# Minibinder design against a Chlorella RRM domain-containing protein

Target, an RRM domain-containing protein from Chlorella: MPKSSDTLLIENLSSQTRSSDIKHEMNRYGRVIDVERDIREKIALCKFKRSGDAKYAWRKADGTKMDGKSWRVEWANDKDFKFFGWKWEGADKVDRSLSRSPSRSPSRSPSPRKQKTASTDDKQANLGST

Starting minibinder: HLSPMERSYDALEKSLAGLEAYRLYRLFARLERRPTVAAYDRYLRDLRQYRRRMSPEAQRHADRHIRAVEQEKREFAARVKASGGKPDEPAPQ

Structure prediction before any mutation:
Amino acid sequence: MPKSSDTLLIENLSSQTRSSDIKHEMNRYGRVIDVERDIREKIALCKFKRSGDAKYAWRKADGTKMDGKSWRVEWANDKDFKFFGWKWEGADKVDRSLSRSPSRSPSRSPSPRKQKTASTDDKQANLGST
Amino acid sequence: HLSPMERSYDALEKSLAGLEAYRLYRLFARLERRPTVAAYDRYLRDLRQYRRRMSPEAQRHADRHIRAVEQEKREFAARVKASGGKPDEPAPQ
Repeated sequence: MPKSSDTLLIENLSSQTRSSDIKHEMNRYGRVIDVERDIREKIALCKFKRSGDAKYAWRKADGTKMDGKSWRVEWANDKDFKFFGWKWEGADKVDRSLSRSPSRSPSRSPSPRKQKTASTDDKQANLGST
Repeated sequence: HLSPMERSYDALEKSLAGLEAYRLYRLFARLERRPTVAAYDRYLRDLRQYRRRMSPEAQRHADRHIRAVEQEKREFAARVKASGGKPDEPAPQ
């Protein structure tokens, strides 16, 4: 399964924890570009500007206690991106703009609409075949 | 080469609808990231619970996958014991 280089999946979130709380906490480890929270699945994606900061956060943020829950922090995978509707892989080339702002969500649209596409080869692994 | 666990996982995933498949993926990914005997047991427990609500076709795939996971757990536990580790610890390396 391919892993993102700059985006983490955060699991085991309390229903009280908001995207802004997550963004604030994760900004301790580096510049956060975007956070999107799914309340039903109790997960969020968190994208960093720099992959080194994502790696630092991946090492340090696992087990963060917030609102009565301890976070599990893992590298996001293409299936996580698909669930949230974020563009996989070409995301490193999202210059700024496709993100709809890392504020609390709209209903579900994370920013990115995949613009093409940058890389289909990594995307081949997305669908869990082979 | 895919292991029997990986092959049966793929077959099961393809037999499930989108949200069911994503939930299975997250369970399986959690096991793969930090495999321990306890993690195998948690995966099997959750997988058996999910199985109860699957279609009959998906249940057949789930049963094959459960058997493959049980075998992989036994082999994993043996590898940990042979390396001097504890059954509740992640595999070395």

Every structure and binding outcome described here is a computational prediction, not a measurement.

## The middle of helix 2

The first trial, Tyr25→Asn in binder helix 2, outperforms the starting design in silico and becomes the current lead. Asparagine keeps tyrosine's hydrogen bond to target Asn77 and its packing on Met1 and Lys79, but no longer packs against Asn77. Binder Arg26 gains packing on target Leu9 and Glu11, while binder Arg30 and Arg33 lose salt bridges to Glu11 and Glu74, respectively. The smaller polar side chain may let the helix settle more favorably.

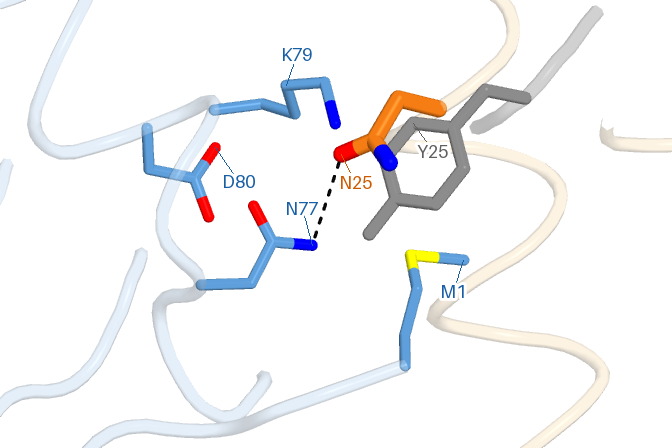
Tyr25→Asn near target Met1, Asn77 and Lys79, with the old side chain gray, the new one orange and target residues blue. Only one of the repeated predictions is pictured each time, with dashes for its possible hydrogen bonds; a bond that most other predictions lack is treated as absent in the text.

With Asn25→Met and Arg26→Met together, predicted binding is sharply reduced, and no reliable complex emerges. In the current lead, Arg26 forms salt bridges with target Glu11 and Glu41 and lies against Leu9 and Ile43. Methionines can replace neither those bridges nor the hydrogen bond to target Asn77, though this trial cannot apportion the blame.

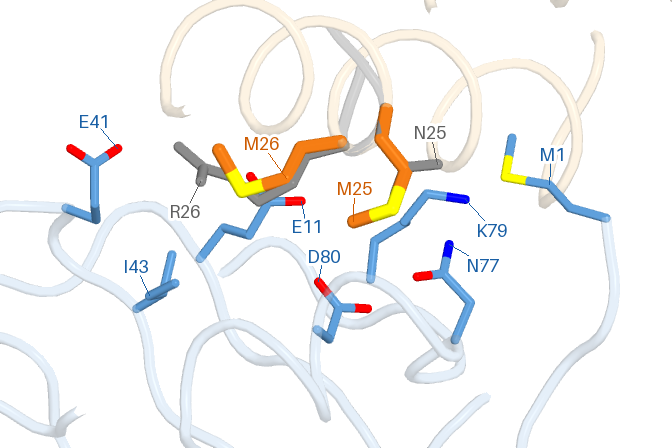
Asn25→Met and Arg26→Met overlaid on the earlier pose, near target Glu11, Glu41, Ile43 and Asn77.

Arg26→Thr alone also underperforms badly in silico, leaving the binder's placement uncertain. Short, neutral threonine presumably cannot reach across the target's hydrophobic residues or pair with its two glutamates.

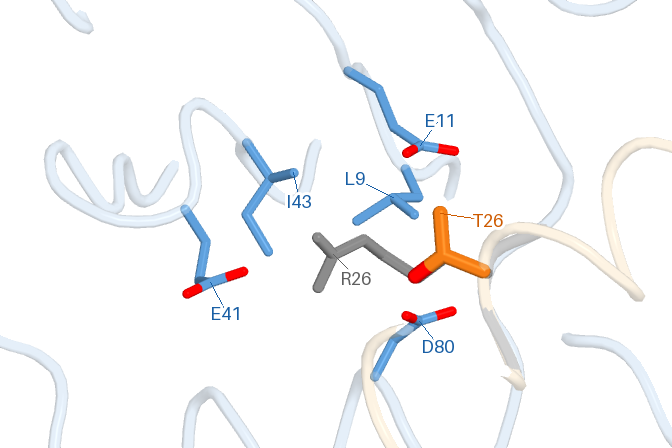
Arg26→Thr superimposed on the earlier pose, with target Leu9, Glu11, Glu41 and Ile43.

## Helix 1 and both ends of helix 2

Ser8→Ala, in binder helix 1, leaves predicted binding essentially unchanged and is not kept. Neither side chain makes lasting contact with the target.

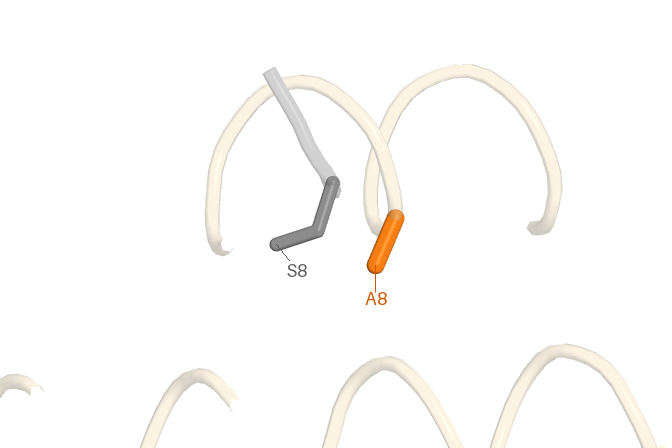
Ser8→Ala, with no target residue near enough to draw.

Pairing Arg30→Leu with Arg33→Val, late in helix 2, greatly reduces predicted binding. Arg30 in the current lead bridges to target Asp62 and Glu74 and packs on Arg72 despite their like charges. Binder Arg33 hydrogen-bonds to the backbone of target Met1 and Pro2 and rests on Lys3 and Trp75. The variant has no dependable pose, plausibly because hydrocarbon side chains cannot supply those polar contacts.

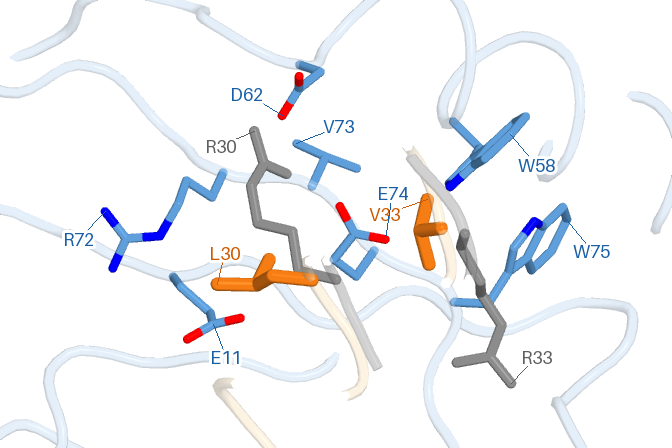
Arg30→Leu and Arg33→Val placed on the earlier pose, near target Asp62, Arg72, Glu74 and Trp75.

Predicted binding is about the same with Glu20→Gln, early in helix 2, so the current lead stays. The position has no consistent target partner, charged or neutral.

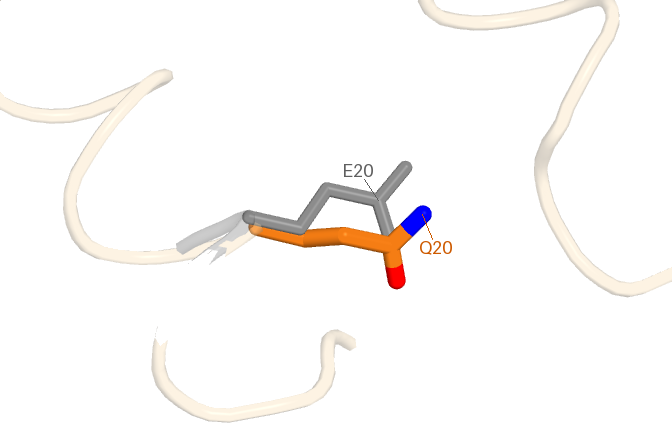
Glu20→Gln, with the old binder laid onto the new pose and no target residue in range.

## Helix 2 and the binder's tail

Asn25→Phe underperforms the current lead in silico. The ring packs on target Met1, Asn77 and Lys79 but cannot hydrogen-bond to Asn77. Binder Arg26 also loses its packing on target Leu9 and Glu11, contacts that were absent with tyrosine too. Both aromatic residues thus suggest that a bulky ring here seats the helix less well.

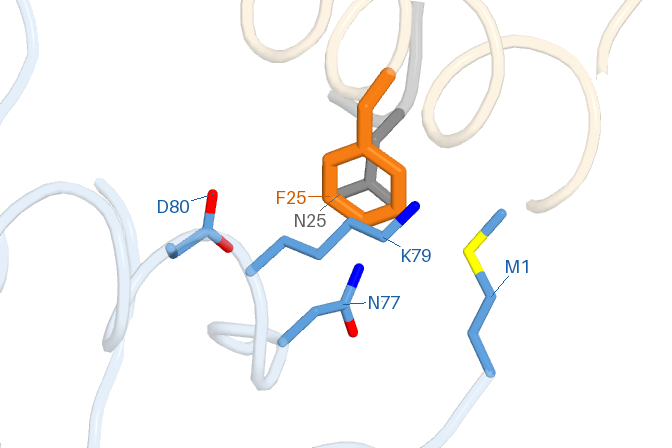
Asn25→Phe beside target Met1, Asn77 and Lys79.

Combining Glu32→Asp in helix 2 with Glu89→Arg in the tail brings a large drop in predicted binding. Position 32 only grazes target Met1 before and after, and position 89 has no steady partner. Binder Arg30 loses its salt bridges to target Asp62 and Glu74, and Arg26 its packing on Glu11, but the mutated residues' own contacts do not explain why.

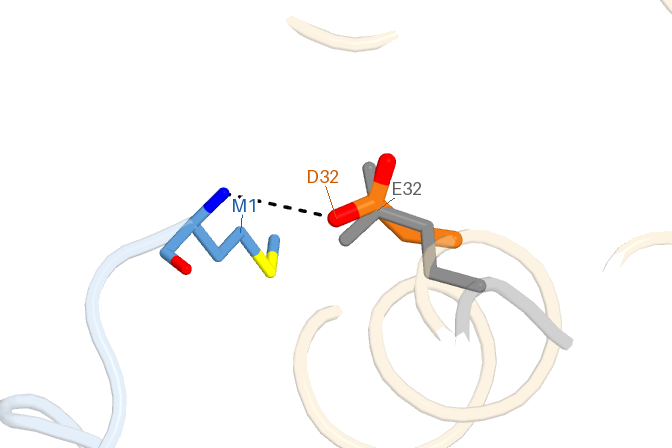
Glu32→Asp next to target Met1.

The trial of Arg30→Met with Arg33→Val underperforms by a wide margin in silico. The arginines' salt bridges and hydrogen bonds disappear, leaving Met30 brushing target Glu74 and Val33 brushing Lys3. The binder shifts, and its Arg26 stops packing on target Glu11 and Ile43. This end of the helix seems to need polar anchoring, although both hydrophobic pairs include Val33 and neither isolates a position.

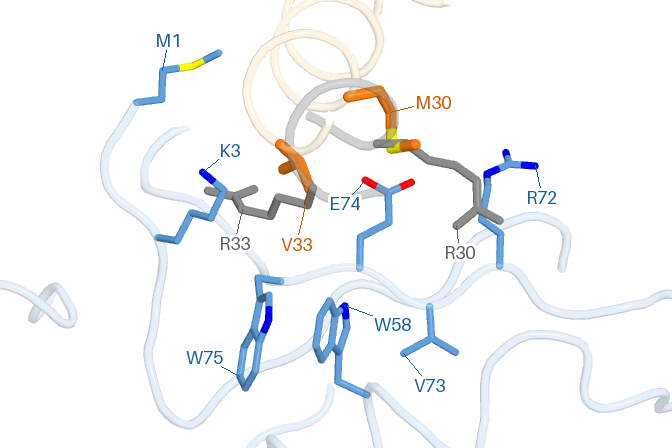
Arg30→Met and Arg33→Val near target Lys3, Arg72, Glu74 and Trp75.

Predicted binding falls steeply with Arg26→Asn plus Arg33→Phe, and no convincing bound arrangement is found. Asparagine lacks the charge to pair with target Glu11 and Glu41, and phenylalanine's ring cannot hydrogen-bond to the target backbone. Given the threonine result, losing Arg26 could be enough, so this says little about Phe33.

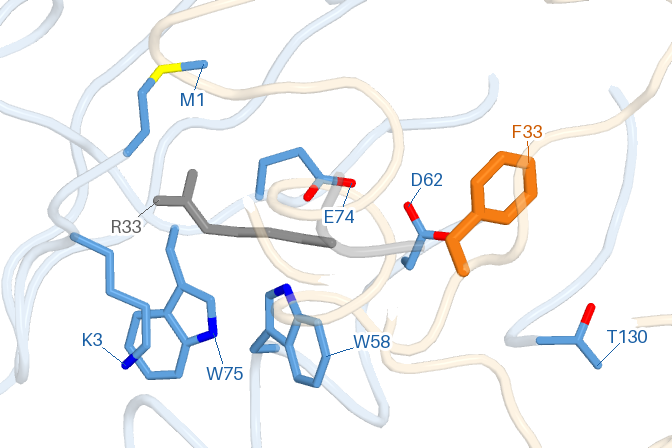
Arg33→Phe overlaid on the earlier pose, near target Met1, Lys3, Trp58 and Trp75.

Arg30→Lys reduces predicted binding. Lysine stays near the positive target Arg72, but trades the bridges to Asp62 and Glu74 for one to Glu11 and gives up the packing on Arg72 and Glu74. Binder Arg26 also loses packing on target Leu9 and Glu11. Charge alone appears insufficient: arginine's broad, flat guanidinium group is probably better at engaging both acids while lying against its neighbors.

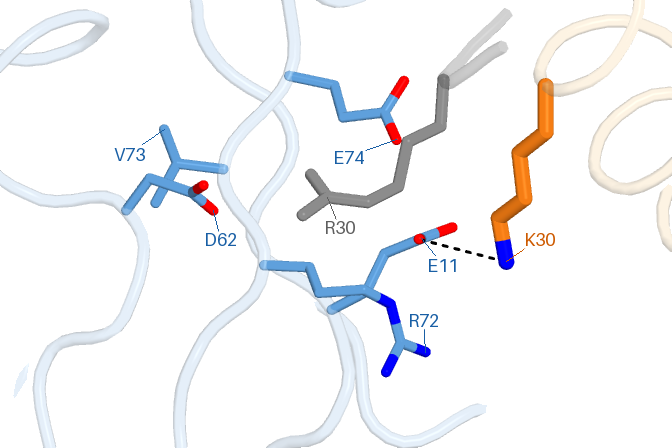
Arg30→Lys among target Glu11, Asp62, Arg72 and Glu74.

Glu32→Leu together with the tail mutation Pro90→Val underperforms in silico. Leucine packs properly on target Met1, while position 90 stays out of steady contact. Binder Arg30 gains a bridge to target Glu11 but loses Asp62, and Arg33 loses its hydrogen bond to the Pro2 backbone. The added packing may not repay these disturbances, which could stem from either mutation.

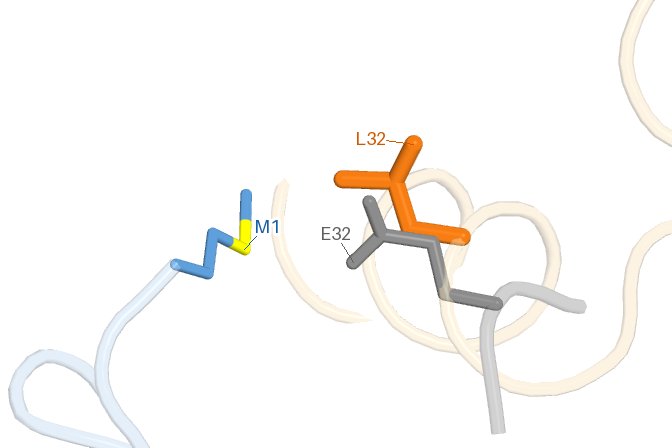
Glu32→Leu beside target Met1.

With Arg33→Gln and the helix 4 mutation His61→Ala, predicted binding is improved, and both enter the current lead. Glutamine leaves the target's N-terminal residues, hydrogen-bonds to Trp58 and the Trp75 backbone, and packs on Glu74 and Trp75. Its neutral amide may suit this site, and the folded domain is probably a firmer partner than a chain end. Position 61 has no steady target contact either way, but its contribution cannot be separated out.

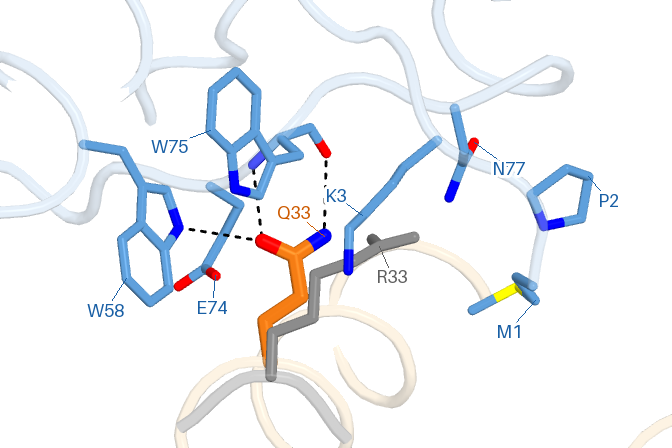
Arg33→Gln with target Met1, Pro2, Lys3, Trp58, Glu74 and Trp75.

Gln93→Leu, at the tip of the tail, makes no real difference to predicted binding and is set aside. Neither residue settles against the target.

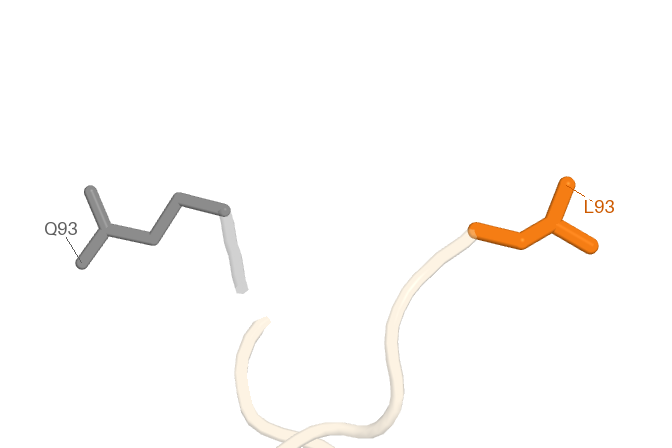
Gln93→Leu, with the old binder superimposed on the new pose and no target residue close enough to show.

Glu32→Lys performs on a par with the current lead in silico and is not adopted. Only a glancing contact with target Met1 is lost, suggesting that the charge here matters little.

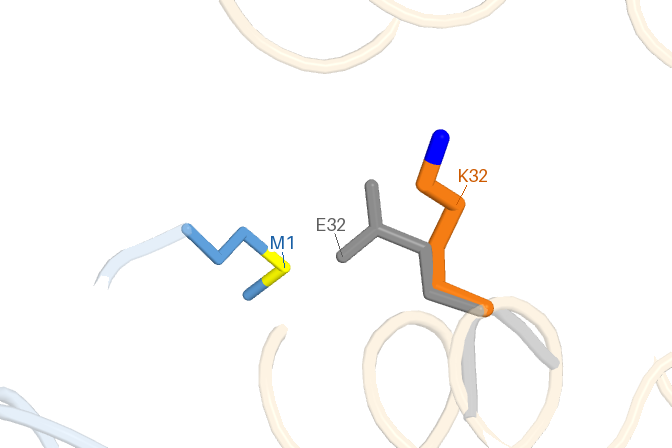
Glu32→Lys near target Met1.

## The start of helix 2

Leu19→Tyr with Tyr22→Glu severely reduces predicted binding, yielding no trustworthy pose. In the current lead, Leu19 rests on target Glu41, while Tyr22 packs against Ile43, Lys79, Asp80 and Phe83 and hydrogen-bonds to Asp80. Glutamate would remove that aromatic surface and put a negative charge beside Asp80. That is a likely cause, though the bulkier Tyr19 may contribute.

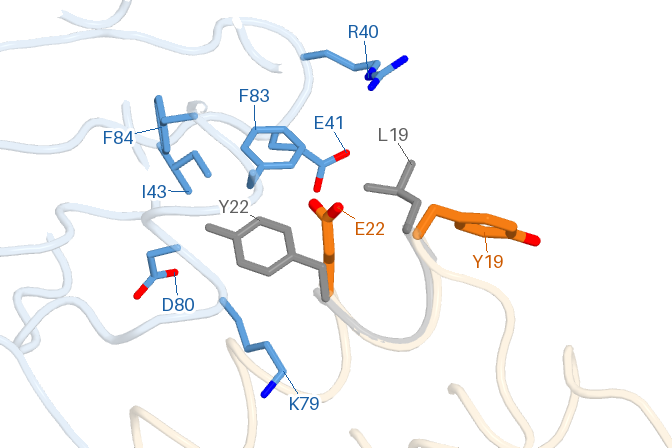
Leu19→Tyr and Tyr22→Glu laid onto the earlier pose, near target Glu41, Ile43, Lys79, Asp80 and Phe83.

## The whole interface

The best design carries Tyr25→Asn, Arg33→Gln and His61→Ala. It far outperforms the starting design in silico, and its interface is predicted with confidence.

Final sequence: HLSPMERSYDALEKSLAGLEAYRLNRLFARLEQRPTVAAYDRYLRDLRQYRRRMSPEAQRAADRHIRAVEQEKREFAARVKASGGKPDEPAPQ

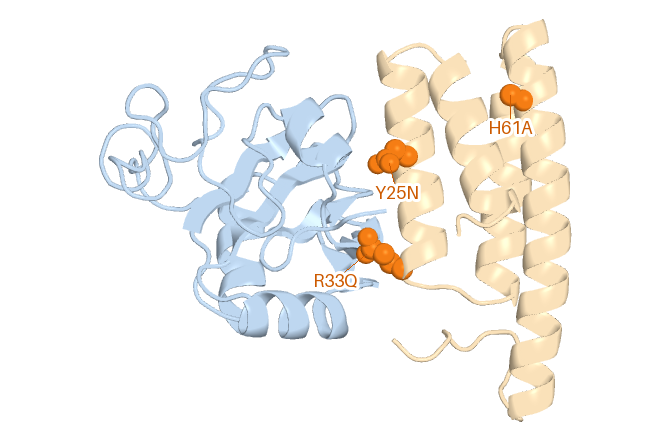
The final complex, with the target pale blue, the binder pale orange and side chains that differ from the start as orange spheres.

The predictions favor a binder that lays helix 2 across the target's strands and neighboring helices, with two well-placed arginines. Binder Arg26 pairs with target Glu11 and Glu41 while covering Leu9 and Ile43, and binder Arg30 pairs with target Asp62 and Glu74. Compact, neutral hydrogen-bonding residues suit the sites alongside them: Asn25 for target Asn77, and Gln33 for target Trp58 and Trp75. Binder Tyr22 supplies a ring for target Ile43 and Phe83 and a hydrogen bond to Asp80, although it is only tested together with Leu19.

Binder Glu13, Arg23 and Arg34 add modelled salt bridges to target Lys79, Glu41 and Asp62, respectively, but are never varied. The predictions argue against aromatic rings at binder position 25, short neutral residues at 26, lysine at 30, hydrophobic pairs at 30 and 33, and tyrosine at 19 combined with glutamate at 22. Single mutations at positions 8, 20, 32 and 93 offer no computed gain, and even peripheral changes deserve a check that the arginine salt bridges survive.